# Reading a nanobody interface on an Aminobacterium NlpC/P60 protein

The target, an NlpC/P60 domain-containing protein from Aminobacterium sp. (possibly just one domain): MKIPKPNREEIVQRALSLVGAPSSFPRSEKSRDCMDLALFAYDYQMKRPDNNENPFLARSSMVKEFLRESRWKLVEAPLPGDALFFLVSTGWHFGIYVGNDRFVHAGNGAFTTSLLSRWRRYLRGCYSWR

The starting nanobody, or VHH: QVQLQESGGGLVQAGGSLRLSCVASGRTLSNAPMVWFRQAPGKERKFVAAINRGVPNYAESVKGRFTISRDNAKNTVHLQMNSLKPEDTAVYYCHSYDFELSEGYWGKGTQVTVSS

A model of the two together, with the target as the first chain:
Amino acid sequence: MKIPKPNREEIVQRALSLVGAPSSFPRSEKSRDCMDLALFAYDYQMKRPDNNENPFLARSSMVKEFLRESRWKLVEAPLPGDALFFLVSTGWHFGIYVGNDRFVHAGNGAFTTSLLSRWRRYLRGCYSWR
Amino acid sequence: QVQLQESGGGLVQAGGSLRLSCVASGRTLSNAPMVWFRQAPGKERKFVAAINRGVPNYAESVKGRFTISRDNAKNTVHLQMNSLKPEDTAVYYCHSYDFELSEGYWGKGTQVTVSS
Repeated sequence: MKIPKPNREEIVQRALSLVGAPSSFPRSEKSRDCMDLALFAYDYQMKRPDNNENPFLARSSMVKEFLRESRWKLVEAPLPGDALFFLVSTGWHFGIYVGNDRFVHAGNGAFTTSLLSRWRRYLRGCYSWR
Repeated sequence: QVQLQESGGGLVQAGGSLRLSCVASGRTLSNAPMVWFRQAPGKERKFVAAINRGVPNYAESVKGRFTISRDNAKNTVHLQMNSLKPEDTAVYYCHSYDFELSEGYWGKGTQVTVSS
């Protein structure tokens, strides 16, 4: 299925529309994870692996498939709509930059905004979808 | 599988109002955002409004004029469009995303034409 790639304004608005919704890992019917944020914000179609016994493996597989696209460009400073990858004590962490030093991510129990300046020590890459 | 059907479009004079509806059938999407997009001929699709768990957000060009609302019992989302301008003329598309299947769904669209 061919779906037009969302522009930066659309990605930001999609990401912001999730703020306040429940988040968790593993995800459930009532709560979503960081891949749900990514796939929704970029309007990306992906078949979820049938691996409900190991949600960490399923998520890892989805992340690898999502990032295999050769269209991601590493950038030094993010623009609104860019993907942010962080390395924290529990592994990697994903967010979407929405401007004004803020990004949307799966926070403690809900999708939320946080300040990139406060998370900079964990930041490992900013990526633009070309 | 989810199917989306828009209704309520039509021809209206500038300054007038229209109310769009989008009815979802199939899987329940009550925890998913419901989104309106619009596309004028020869132009790229633009975000209009979204509602997620009762919280709306709007494109700047429609703030204060358009109101999005959701009726989960009827699996329906509405877009109340007031103070319409010729620049609002477009096909309006309803969109949602099924997080269980990681699939997006689009309606066929409804034409809104605002005459000056």

The site combined two helical patches on the target, E9 to L18 and D36 to F40, with loops carrying R27, R32 and Y44 to R48. The binder's framework met the N-terminal region, CDR2 lay near target S17 to P22, and CDR3 ran across target F40 toward the loop arginines.

All structures and binding outcomes here were estimated by computation, and none was measured. Numbering is sequential along each chain, not an antibody scheme. Substitutions are always in the binder, and each variant was compared with the template, the best design up to that point.

## The CDR loops across the site

N57Y, in CDR2, was predicted to bind far more weakly. The asparagine had hydrogen-bonded to target Q13, whereas the tyrosine variant could not be placed reliably on the target. A bulky ring may not fit where the small amide did.

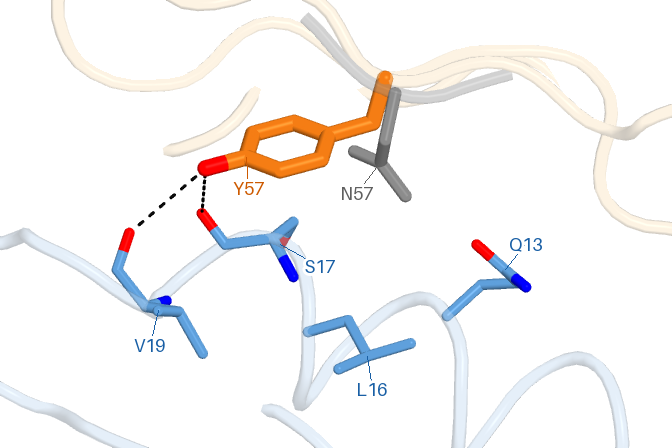
N57Y beside target Q13, L16, S17 and V19, with the old side chain in gray, the new one in orange and target residues in blue. Dashes in these pictures mark polar contacts in a single prediction; the discussion ignores those that don't recur across predictions.

L101F, in CDR3, left predicted binding about the same. Both side chains only grazed target M46, so the ring gained nothing. Binder E100 lost its salt bridge to target R32, and binder S102 its hydrogen bond to target R48, without an evident net cost.

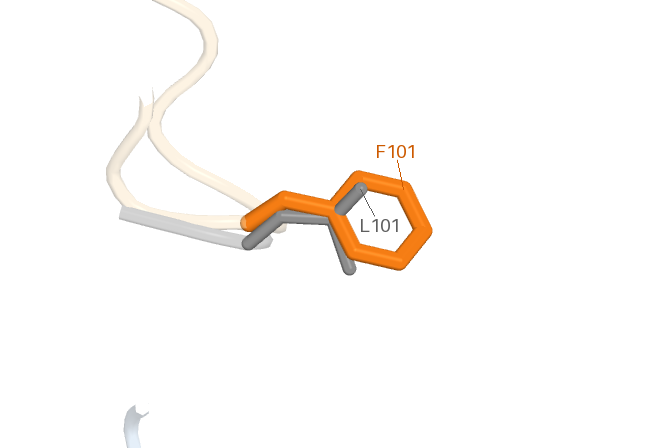
L101F, with no target residue near enough to be drawn.

With Y97L, also in CDR3, the model rated binding far less likely. Tyrosine had rested against target L39 and F40 while hydrogen-bonding to the backbone of Y44. Leucine keeps the hydrophobicity but lacks the ring and hydroxyl, and no dependable complex emerged.

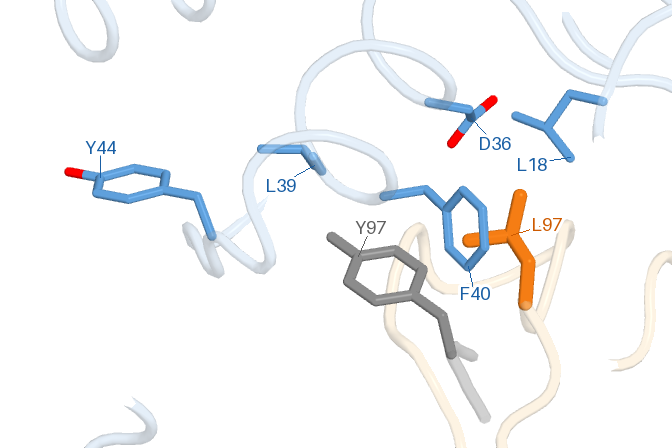
Y97L among target L18, D36, L39, F40 and Y44.

P33I/R53G/E103P made no appreciable difference to predicted binding. In CDR1, I33 covered target L18 and F40 as proline had. G53 gave up the arginine's contact with target A21 and P22, while P103 sat more closely against target Q45. Elsewhere the binder gained packing but lost polar bonds from CDR3, so the effects may have cancelled. The starting design remained the template.

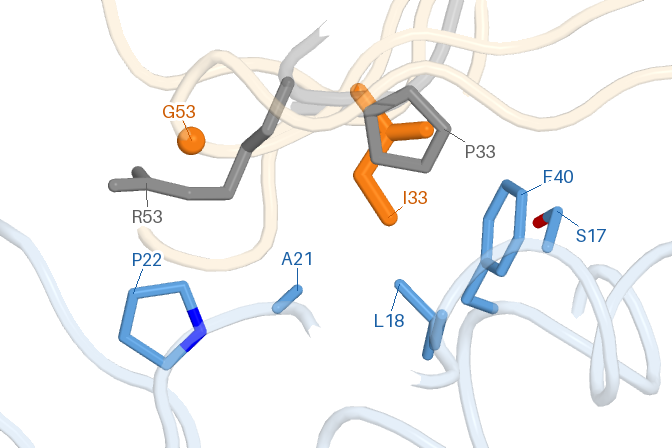
P33I and R53G with target S17, L18, A21, P22 and F40.

## Around CDR3

S102V was predicted to bind much more tightly. Serine had offered a hydrogen bond to target R48, whereas valine nestled against L39, Q45, M46 and R48. This spot apparently suits a compact hydrophobic group, helped by the nonpolar stems of those long polar side chains.

Nearby, binder Y97 added a hydrogen bond to the target's L39 backbone and packing against D43. Binder E100 gained a salt bridge to target R27, although binder F99 lost its backbone bond to that arginine. This variant became the template.

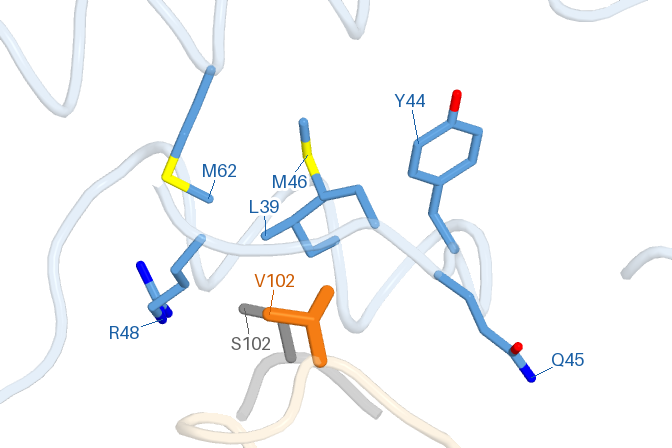
S102V surrounded by target L39, Y44, Q45, M46, R48 and M62.

Y97L, repeated on this template, was again far less likely to bind, by the model. The tyrosine's packing and its bonds to the target backbone at L39 and Y44 gave way to an uncertain complex. V102 evidently could not compensate.

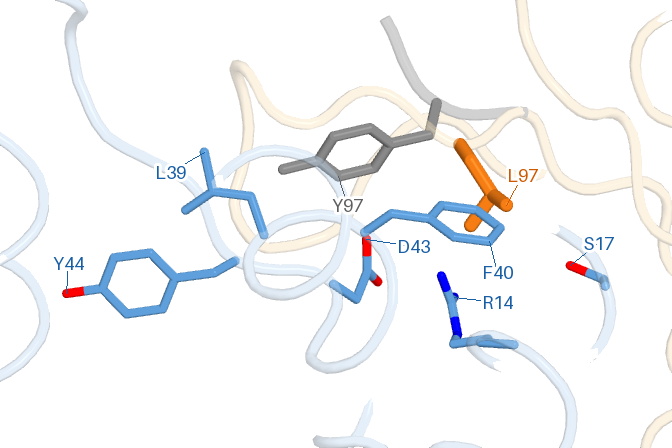
Y97L laid onto the template's pose, near target R14, S17, L39, F40, D43 and Y44.

G104A weakened predicted binding sharply. Glycine had only brushed target D43 and Q45, so lost contacts hardly explain why the alanine variant found no convincing placement. Space may be tight here, or the loop may need a backbone conformation that favors glycine.

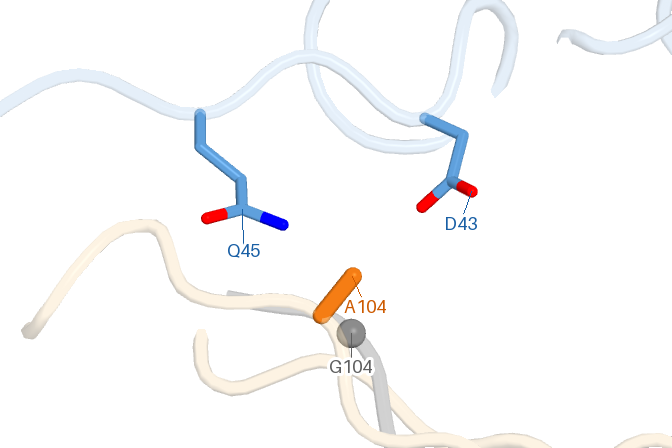
G104A next to target D43 and Q45.

For R53L/Y97H/E100D, the prediction was much weaker binding. L53 touched target A21 and P22, where arginine had touched P22 and K30, and D100 kept the salt bridges to target R27 and R32. H97 retained only the contact with target F40. The binder also shifted, and its H95, F99 and V102 lost contacts with target R14 or R48. Given Y97L, the histidine is a plausible culprit, but it was not isolated.

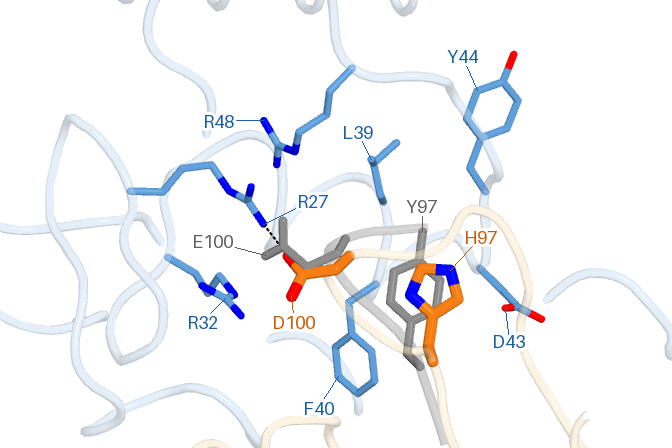
Y97H and E100D with target R27, R32, L39, F40, D43, Y44 and R48.

Y97M was also expected to bind far more weakly. No trustworthy arrangement replaced the tyrosine's contacts with target L39, F40, D43 and Y44. Methionine is long and flexible, but supplies neither a flat ring nor a hydrogen-bond donor.

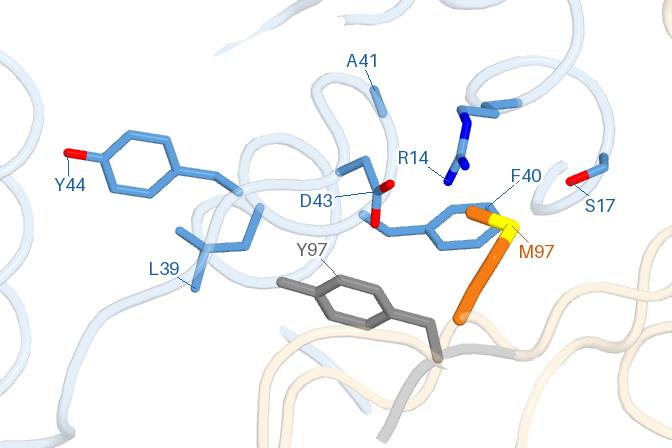
Y97M laid onto the template's pose, near target R14, S17, L39, F40, A41, D43 and Y44.

N57T/Y97W/F99Y made binding much less likely in the model. Besides Y97, it replaced N57, then bonded to the target's S17 backbone, and F99, which lay against target R32, D36 and F40. The binder's position became uncertain. Enlarging two aromatics may have crowded the surface, though no single substitution can be blamed.

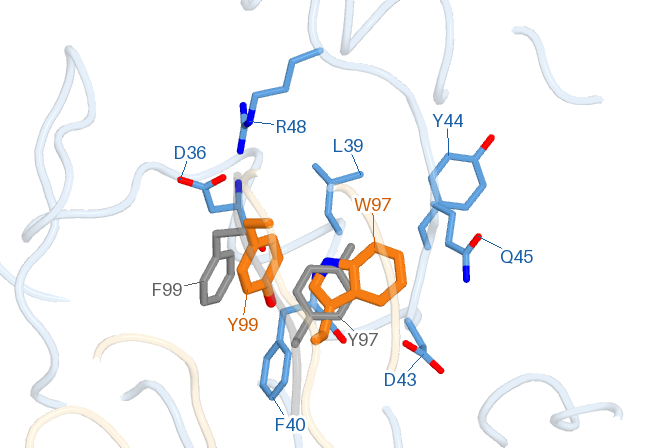
F99Y and Y97W laid onto the template's pose, with target D36, L39, F40, D43, Y44, Q45 and R48.

G104R was predicted to bind far more weakly. Arginine might in principle pair with target D43, which glycine had skimmed, yet the model found no reliable complex. Since a methyl group had the same effect, a need for glycine itself seems likelier than a problem with charge.

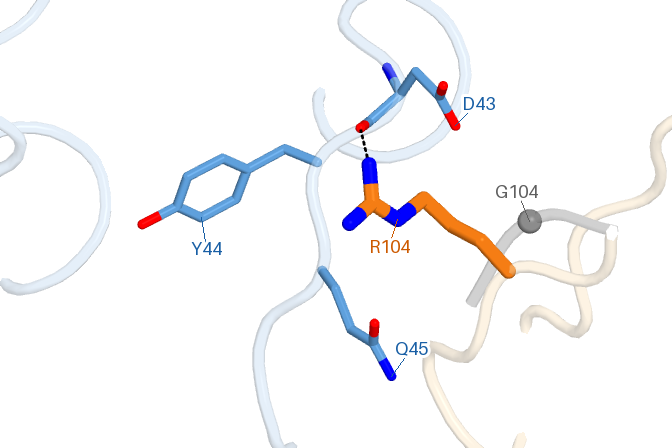
G104R near target D43, Y44 and Q45.

E100K brought a large drop in predicted binding. Glutamate had formed salt bridges with target R27 and R32, and the lysine variant had no well-defined placement. Reversing the charge probably turned attraction into repulsion.

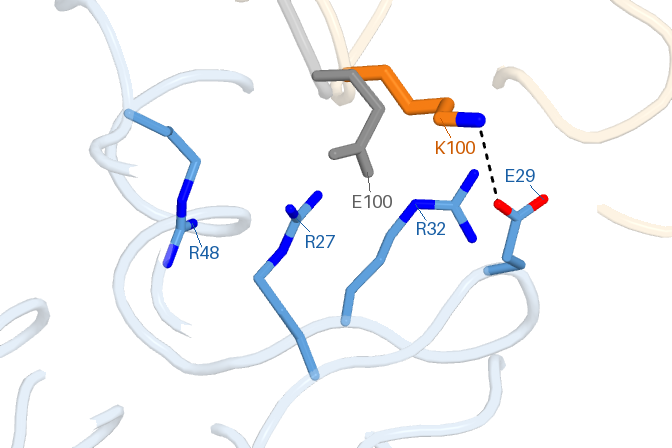
E100K with target R27, E29, R32 and R48.

By the model, F99M was far less likely to bind. Phenylalanine had spread across target R32, D36 and F40, with its backbone bonded to R48, while methionine gave no credible complex. A rigid aromatic face probably fits an arginine and another ring better than a flexible chain does. The S102V design remained the template.

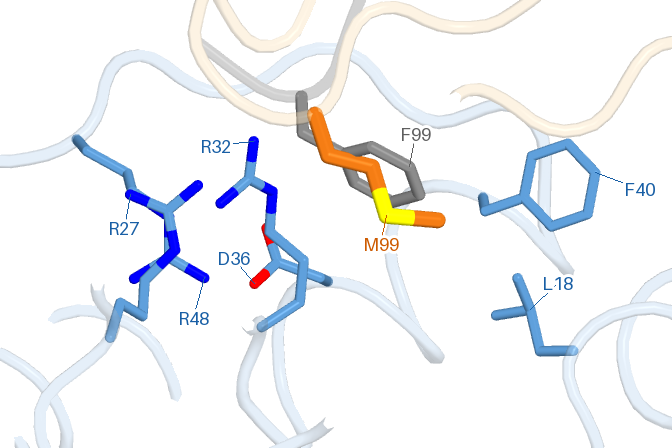
F99M among target L18, R27, R32, D36, F40 and R48.

## CDR2 and the neighboring loops

N52Y, in CDR2, was predicted to bind much more tightly. Asparagine had made only glancing contact with target S17, L18 and A21, while tyrosine settled onto L18 and A21, plausibly covering an underused hydrophobic patch. Binder N31 also gained a hydrogen bond to target E29, and framework F37 and R45 gained packing against target R14 and E10, respectively. This variant became the template.

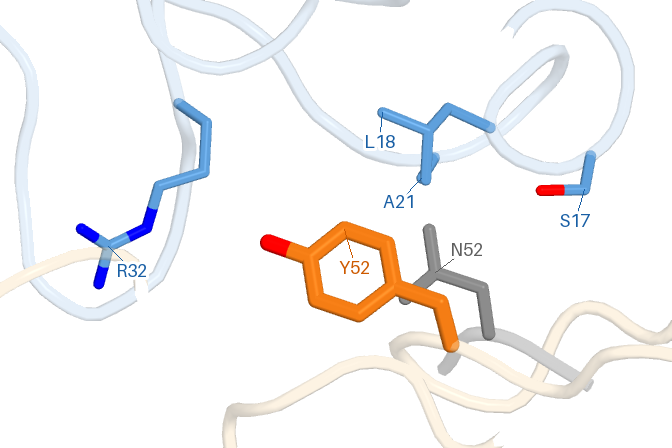
N52Y beside target S17, L18, A21 and R32.

Y97N, back in CDR3, was expected to bind far more weakly. The model could not settle on a complex without the tyrosine's packing and its bonds to target L39 and Y44. Asparagine can donate hydrogen bonds but is short, which suggests that polarity alone was no more sufficient than hydrophobicity alone.

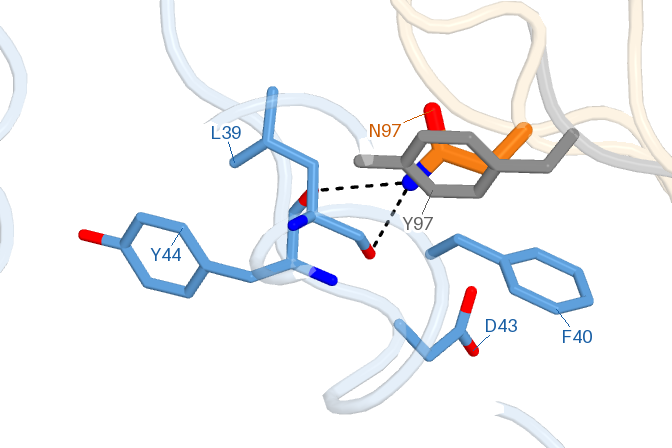
Y97N with target L39, F40, D43 and Y44.

With P33L/R53L/P56T, the design was predicted to bind more tightly. L33 reached target L18 as well as F40, which proline had contacted in this template. L53 kept the contacts with target P22 and K30 while removing a positive charge beside that lysine. Position 56 stayed essentially clear of the target.

Binder Y52 gained a hydrogen bond to target R32, V55 met target G20, and N57 bonded to the target's V19 backbone. The binder's N31 hydrogen bond and some framework packing were lost. The credit cannot be divided among the three substitutions, and all were carried forward.

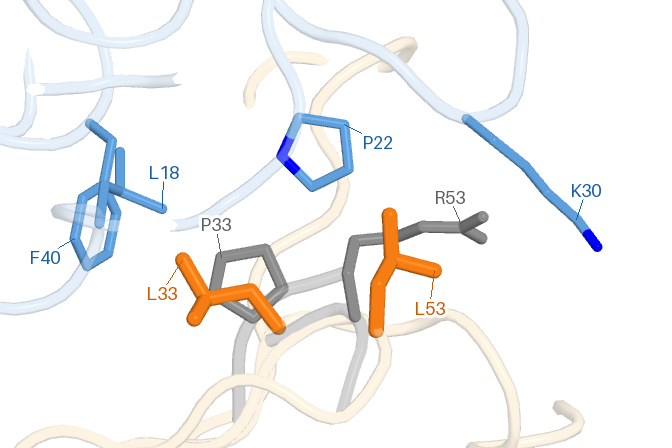
R53L and P33L with target L18, P22, K30 and F40.

N31S/Y52F/N57S was less likely to bind, by the model. Position 31 remained peripheral. F52 kept its packing but, lacking the hydroxyl, lost the hydrogen bond to target R32. S57 still touched target S17 but no longer bonded to the S17 and V19 backbone, and binder E100 lost its salt bridge to R32. These losses may have outweighed new contacts from binder V35, H95 and Y97, though no substitution was isolated.

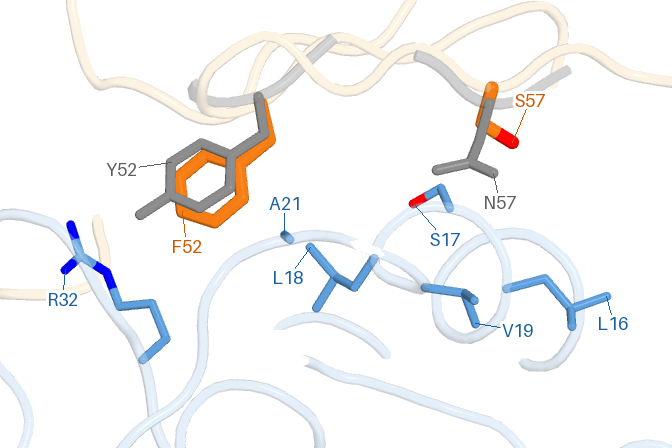
Y52F and N57S near target L16, S17, L18, V19, A21 and R32.

## The assembled interface

The best design carried P33L/N52Y/R53L/P56T/S102V. Its interface was modelled with confidence, and it was predicted to bind far more tightly than the starting nanobody.

Its sequence: QVQLQESGGGLVQAGGSLRLSCVASGRTLSNALMVWFRQAPGKERKFVAAIYLGVTNYAESVKGRFTISRDNAKNTVHLQMNSLKPEDTAVYYCHSYDFELVEGYWGKGTQVTVSS

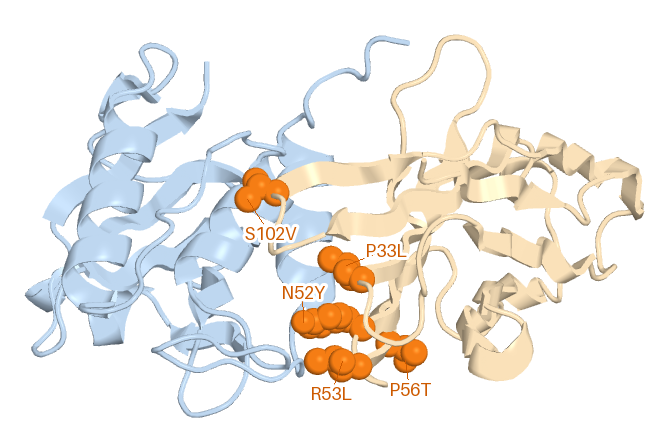
The final complex, with the target in pale blue, the binder in pale orange and side chains that differ from the start as orange spheres.

The predictions favored hydrophobic and aromatic cover over target L18, A21, L39 and F40. The clearest gains came from a compact valine at binder position 102 and a tyrosine at 52. Leucines at 33 and 53 fitted too, with evidence only as part of a group. Y97 and F99 tolerated none of the replacements tried, although Y97 showed only its F40 packing in the final complex, leaving the role of its hydrogen bonds uncertain.

Around that core, the predictions favored an acidic residue at 100 facing target R27 and R32, asparagine at 57 along the target's S17 to V19 backbone, and glycine at 104. Framework R45 and K46 paired with target E10 and E9 but were never varied. The changes to avoid, by the model, were a positive charge at 100, a bulky ring at 57, a side chain at 104, and loss of the native aromatics at 97 and 99.